# Mutating a minibinder against Legionella FosB

A tyrosine on one of the target's strands lies at the heart of this site, with side chains from two of the binder's helices gathered around it. The target is the metallothiol transferase FosB from Legionella, and the binder is an 89-residue minibinder.

Target sequence: MLPKNACLRHVALAVHKLDDCEQFYNLLGMHTELKTDDYAYLTGNGDNISLHKLHATFEATQRLEHIGFALDSIQGVDQLFHNLKKHGFNIAHPPKTFGIGTHSFSVFDPDGIKVEFTYHPPMWVKQ

Starting design: QRKMSDEARRQIMFDMMRLADDYVEAAKSASSGSSASSAEMEDAKQRVKRMYEALKKKFGDEAKELFKKFLDLVEKRYGKDAADVFSNF

Structure prediction before any mutation:
Amino acid sequence: MLPKNACLRHVALAVHKLDDCEQFYNLLGMHTELKTDDYAYLTGNGDNISLHKLHATFEATQRLEHIGFALDSIQGVDQLFHNLKKHGFNIAHPPKTFGIGTHSFSVFDPDGIKVEFTYHPPMWVKQ
Amino acid sequence: QRKMSDEARRQIMFDMMRLADDYVEAAKSASSGSSASSAEMEDAKQRVKRMYEALKKKFGDEAKELFKKFLDLVEKRYGKDAADVFSNF
Repeated sequence: MLPKNACLRHVALAVHKLDDCEQFYNLLGMHTELKTDDYAYLTGNGDNISLHKLHATFEATQRLEHIGFALDSIQGVDQLFHNLKKHGFNIAHPPKTFGIGTHSFSVFDPDGIKVEFTYHPPMWVKQ
Repeated sequence: QRKMSDEARRQIMFDMMRLADDYVEAAKSASSGSSASSAEMEDAKQRVKRMYEALKKKFGDEAKELFKKFLDLVEKRYGKDAADVFSNF
């Protein structure tokens, strides 16, 4: 079960028109953090959208690449992982820590959409 | 040069690790004789290369540190031979 304080903070979208979609979110006020031929990473007011370009050689029926919930602690992420695993959820990746202490795992929902659960350390702790 | 936000850094690292996972899975299938897996391996490799090139252009030394951490994670998860696939970029 999600902790009361968990927040939906990230959405990954599979798109054909990467440049046009980037410009759409730029007009809405989101900033491009990084752009490649394959990806655009957009940040708003604490929210994040990633755009993943669909390859011409793949036919994708699913346009939602993944969604992400932010949790408020490493322990909360690990507790949720154990509870979801115990309930037979389809684990995509077990918990791992990277960067400045970011800690996450992912599951697949029944339709194969990836759902990520992540602890992000506070900005002032990073300094 | 602007510092990369924590959110972008996390998603970029996650996506690079997914590409490494894809590469390794395709490599297992290629050992079983699948020619489609060789194209998947090359695609994953080139996407990581393009990511690193974009990171270096925009973030300089921060990009190098992030990529070193990526290589360390790949080595930890899949071994040195897997990490070496991406180390010559």

All structures and outcomes here are computed, not measured. Each trial mutates the running best, initially the starting design, and is compared with it.

## Trial 1: Ile12Phe

Ile12, in binder helix 1, packs against target Leu34 and that central tyrosine, Tyr41. Does Ile12Phe bind less well than the running best?

Prediction: Yes, less well. No reliable bound arrangement emerges, suggesting that the ring is too bulky for this spot.

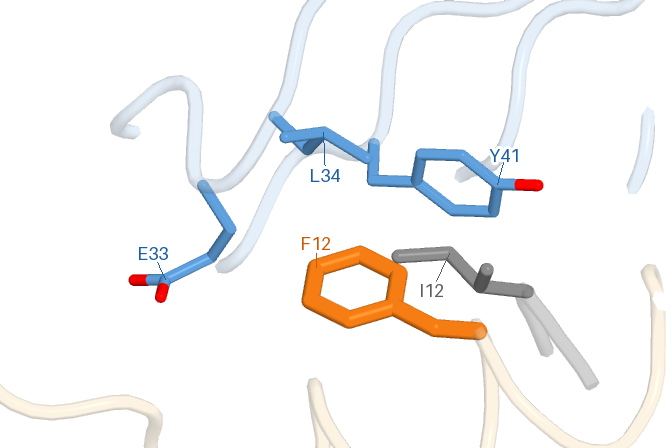
Ile12Phe beside target Leu34 and Tyr41, with the old side chain gray, the new one orange and target residues blue. Throughout, dashed lines are the polar contacts of just the one model drawn; some don't hold up in repeat predictions, and the text doesn't count them.

## Trial 2: Ser5Lys + Arg9Asp + Arg10Asn + Met51Ile

Binder Ser5 hydrogen-bonds to target Glu33, and Arg10 to target Thr102 and His120. Met51 packs on target Tyr39 and Tyr41, while binder Arg9 has no steady partner. Are these mutations enhancing, neutral or detrimental?

Prediction: Detrimental. The binder's placement becomes uncertain, and no single mutation can be blamed.

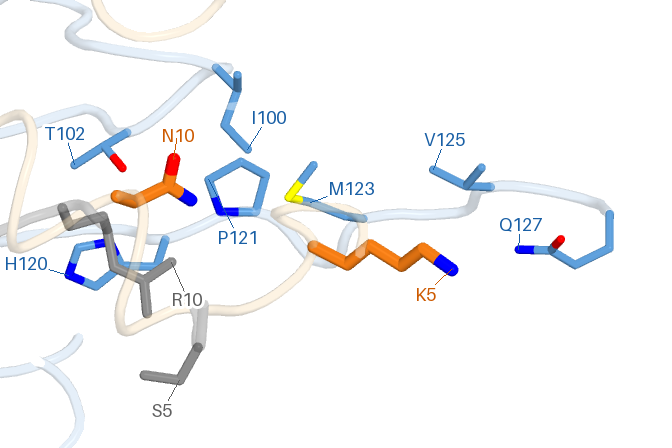
Arg10Asn and Ser5Lys, with target Ile100, Thr102, His120 and Met123.

## Trial 3: Arg18Ser + Arg47Glu

Binder Arg18 forms a salt bridge with target Glu65, and Arg47 rests against target Asp38 and His55. What affinity change is expected?

Prediction: A decrease. The complex is not modelled reliably. Removing positive charges beside acidic target residues, and adding a negative one, plausibly hurts.

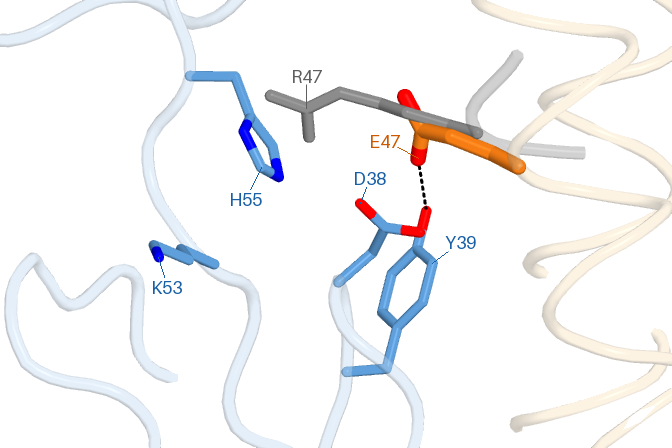
Arg47Glu near target Asp38 and His55.

## Trial 4: Met13Phe + Leu73Gln

Met13, in binder helix 1, has no steady contact, and Leu73, in helix 3, grazes target Phe98. Is the variant better, worse or the same?

Prediction: Better. Phe13 packs on target Phe98 and Ile100, while Gln73 packs on Phe98 and hydrogen-bonds to the target's Gly99 backbone. Covering this hydrophobic patch probably helps, though the credit cannot be divided. Both mutations carry forward.

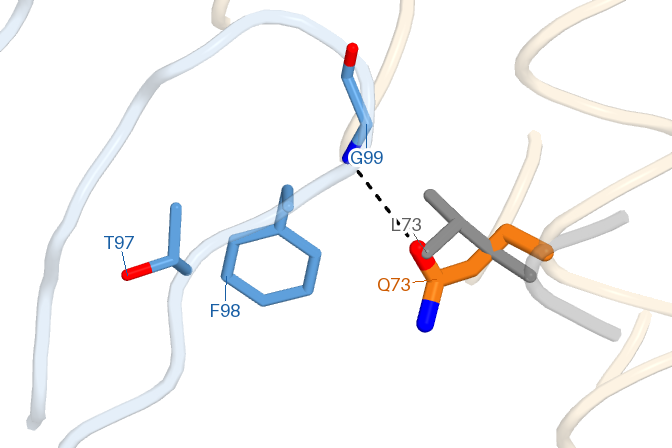
Leu73Gln beside target Phe98 and Gly99.

## Trial 5: Arg2His + Ile12Glu + Asp15Glu + Leu66Ile

Binder Arg2 touches target His31, Ile12 sits on target Leu34 and Tyr41, and Leu66 brushes target Ile100. Asp15 hydrogen-bonds to target Tyr41 and His52. True or false: these mutations would favor binding.

Prediction: False; they would strongly disfavor it. No dependable complex results. Burying a charge at binder position 12 is one likely cost.

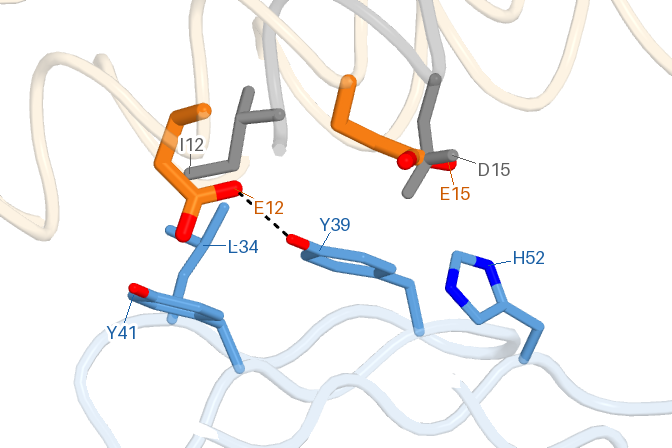
Asp15Glu and Ile12Glu among target Leu34, Tyr39, Tyr41 and His52.

## Trial 6: Gln11Ser

Binder Gln11 hydrogen-bonds to target His10 and His66 and packs on His10 and Tyr41. Does Gln11Ser bind less well?

Prediction: No, about as well. Serine stays against target Tyr41 and hydrogen-bonds to Asn48 instead, so the histidine bonds appear dispensable. The running best keeps Gln11.

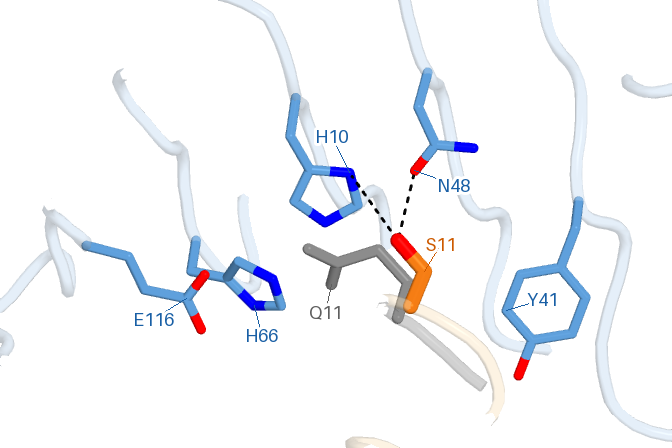
Gln11Ser with target His10, Tyr41, Asn48 and His66.

## Trial 7: Phe14Asn + Arg50Phe

Binder Phe14 packs on target Phe98, Thr102 and Glu116. Arg50, in helix 2, touches target Asp37 and forms a salt bridge with Asp38. Is the effect enhancing, neutral or detrimental?

Prediction: Detrimental. Asn14 only skims target Glu116, and Phe50 hardly reaches target Thr36. Lost hydrophobic packing, lost charge pairing or both could be responsible.

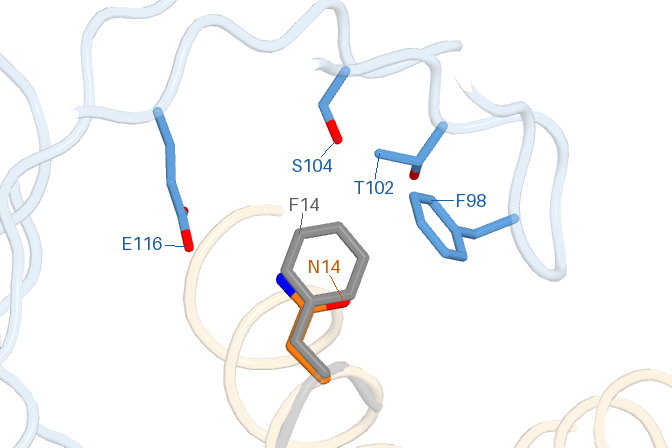
Phe14Asn near target Phe98, Thr102 and Glu116.

## Trial 8: Asp15Glu + Arg18Tyr + Met51Leu + Lys58Arg

Binder Asp15 and Met51 lie against target Tyr39 and Tyr41, and Arg18 pairs with target Glu65. Lys58 hydrogen-bonds to the target backbone at Thr32 and Glu33. How should affinity change?

Prediction: It decreases. The binding geometry is unresolved. Three mutations are conservative, but Arg18Tyr removes a charge, and their effects cannot be separated.

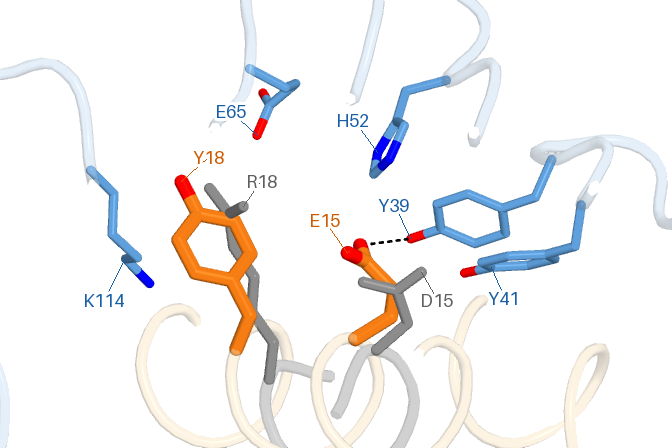
Asp15Glu and Arg18Tyr with target Tyr41, His52, Glu65 and Lys114.

## Trial 9: Arg18His + Ala54Phe

Binder Arg18 makes the salt bridge to target Glu65, and Ala54, in helix 2, sits against target Leu34. Is this variant better, worse or the same?

Prediction: Far worse. No convincing complex forms in the model. Phenylalanine may crowd target Leu34, and the shorter, mostly neutral histidine is unlikely to keep the salt bridge.

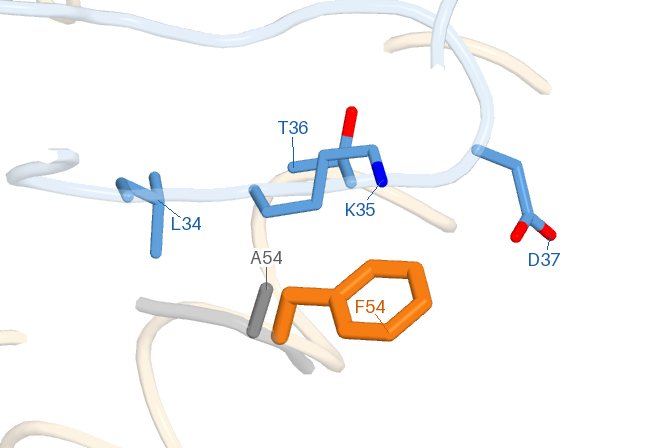
Ala54Phe beside target Leu34, Lys35 and Thr36.

## Trial 10: Ile12Arg + Leu19Tyr

Binder Ile12 contacts target Leu34 and Tyr41, and Leu19 contacts target Tyr39. True or false: these mutations would favor binding.

Prediction: False; binding would suffer greatly. The binder cannot be placed with confidence. Both side chains become larger and more polar, which probably suits this hydrophobic surface poorly.

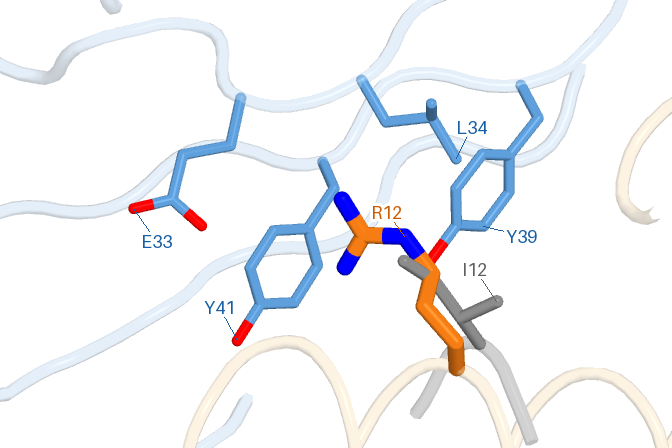
Ile12Arg among target Leu34, Tyr39 and Tyr41.

## Trial 11: Glu7Trp + Ile12Phe + Phe14Leu + Leu55Arg

Binder Glu7 touches target Asn48, and Phe14 touches target Phe98, Thr102 and Glu116. Ile12 and Leu55 both pack on target Leu34. Does the variant bind less well?

Prediction: Yes, much less well. Its position on the target is uncertain. Ile12Phe is unfavorable alone, and an arginine against target Leu34 may add to the cost.

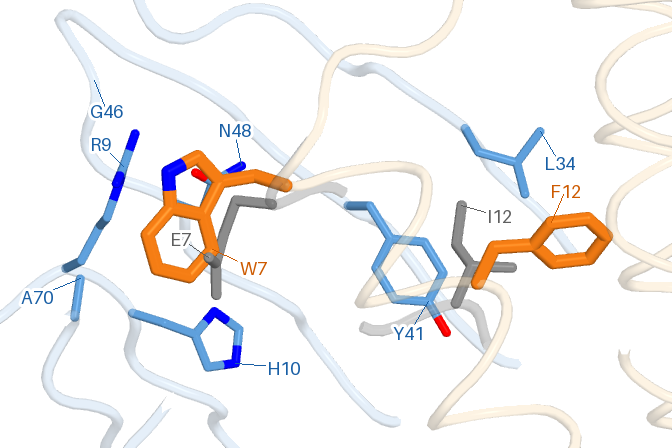
Glu7Trp and Ile12Phe laid onto the earlier design's pose, near target Leu34, Tyr41 and Asn48.

## Trial 12: Ala8Ser + Glu40Arg + Phe59Tyr + Glu62Gln

Binder Ala8 packs on target Glu33, and Phe59 grazes target Glu33 and Leu34. Glu62 brushes target Met123, while Glu40 has no steady partner. Enhancing, neutral or detrimental?

Prediction: Enhancing. Ser8 hydrogen-bonds to target Glu33 and Asn48, and Tyr59 to the Glu33 backbone. Binder Arg40 and Gln62 make no lasting contact, so the added hydroxyls are the likeliest explanation, although neither is tested alone. All four mutations carry forward.

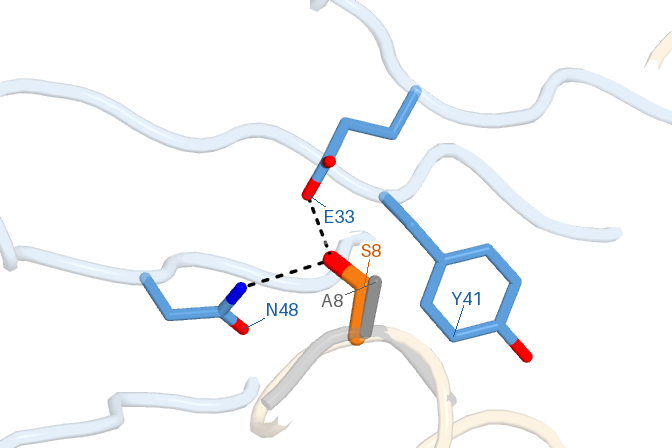
Ala8Ser with target Glu33, Tyr41 and Asn48.

## Trial 13: Arg2Glu + Gln11His

Binder Arg2 now has no steady contact, while Gln11 hydrogen-bonds to target His10 and His66. What affinity change is expected?

Prediction: A decrease. Binder Glu2 has no steady contact either, and His11 keeps the bond to target His10 but loses His66. Serine also loses that bond without penalty, so the contacts do not explain the drop.

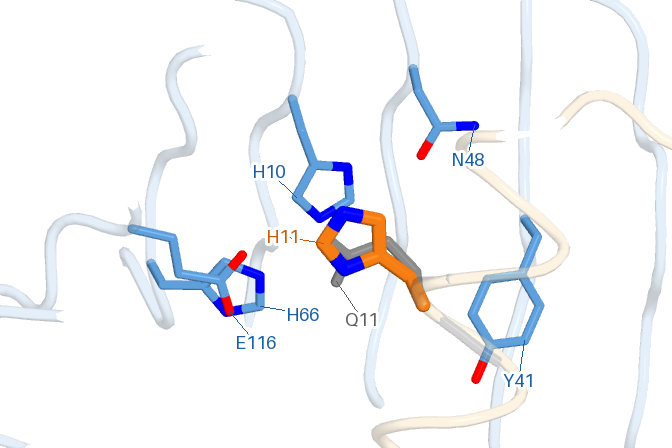
Gln11His near target His10, Tyr41 and His66.

## Trial 14: Arg10Gln + Gln11Leu + Phe14Met + Arg47Lys

Binder Arg10 pairs with target Glu116 and hydrogen-bonds to Thr118. Gln11 bonds to target His10 and His66, Phe14 packs on target Phe98 and Thr102, and Arg47 bonds to target Asp38 and His55. Better, worse or the same?

Prediction: About the same. Gln10 packs on target Ile100, Thr102 and His120 and hydrogen-bonds to His120 and the Pro121 backbone. Leu11, Met14 and Lys47 still touch target Tyr41, Phe98 and Asp38, respectively. Gains may offset losses, and the running best is unchanged.

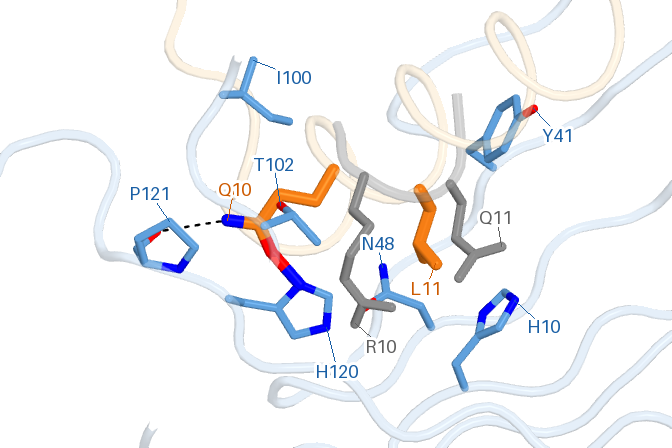
Arg10Gln and Gln11Leu with target His10, Tyr41, Ile100 and His120.

## Trial 15: Lys69Pro

Lys69, in binder helix 3, packs on target Ile100. True or false: Lys69Pro would favor binding.

Prediction: False; binding would be essentially unaffected. Proline also packs on target Ile100, suggesting that this contact needs no charge. Lys69 stays.

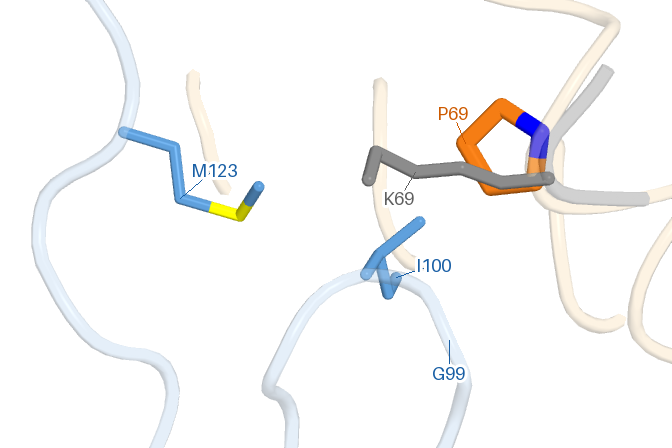
Lys69Pro beside target Gly99 and Ile100.

## Trial 16: Arg10Met

Binder Arg10 lies against target Thr102, Thr118 and His120, with a salt bridge to Glu116 and a hydrogen bond to Thr118. Does Arg10Met bind less well?

Prediction: No, it binds better. Methionine gives up those polar bonds but keeps the packing and adds target Ile100. A flexible, nonpolar chain seems to suit this recess better than a charged one. The mutation is kept.

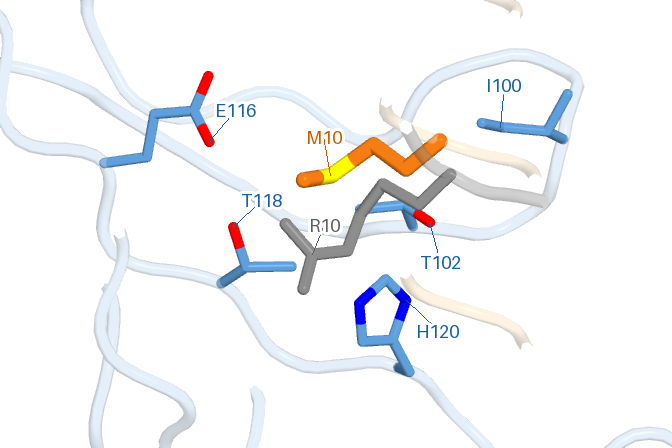
Arg10Met among target Ile100, Thr102, Glu116, Thr118 and His120.

## The final design

The overall best carries Ala8Ser + Arg10Met + Met13Phe + Glu40Arg + Phe59Tyr + Glu62Gln + Leu73Gln. It is predicted to bind far better than the start, with a confidently modelled interface.

Final sequence: QRKMSDESRMQIFFDMMRLADDYVEAAKSASSGSSASSARMEDAKQRVKRMYEALKKKYGDQAKELFKKFLDQVEKRYGKDAADVFSNF

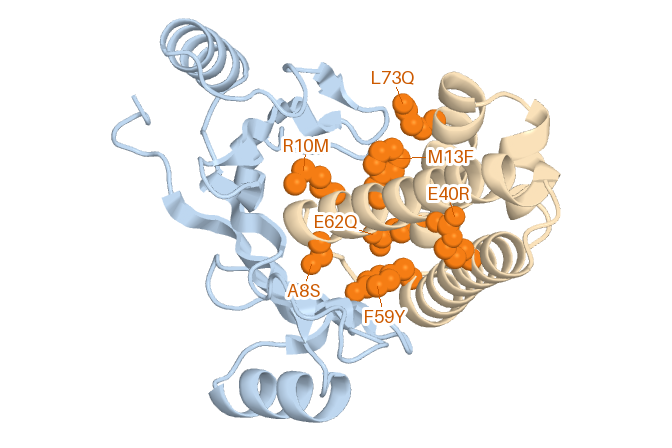
The whole final complex, with the target pale blue, the binder pale orange and side chains that differ from the start as orange spheres.

## What this target wants

The predictions favor a close nonpolar fit over target Leu34, Tyr39 and Tyr41, supplied by binder Ile12, Leu19, Met51, Ala54 and Leu55. They also favor hydrophobic side chains at binder positions 10, 13 and 14, covering the patch around target Phe98 and Ile100.

Around these patches, the favored design places hydroxyls at binder positions 5, 8 and 59 toward target Glu33, and Asp15 toward target Tyr41 and His52. Positive charges at binder positions 18, 47 and 50 face target Glu65, Asp38 and Asp37. Binder position 11 tolerates serine, and position 69 proline.

The predictions argue against bulk or charge beside target Leu34, lengthening binder Asp15, and removing those positive charges. Most of this evidence comes from combined mutations; only the cost of Ile12Phe and the gain from Arg10Met are isolated.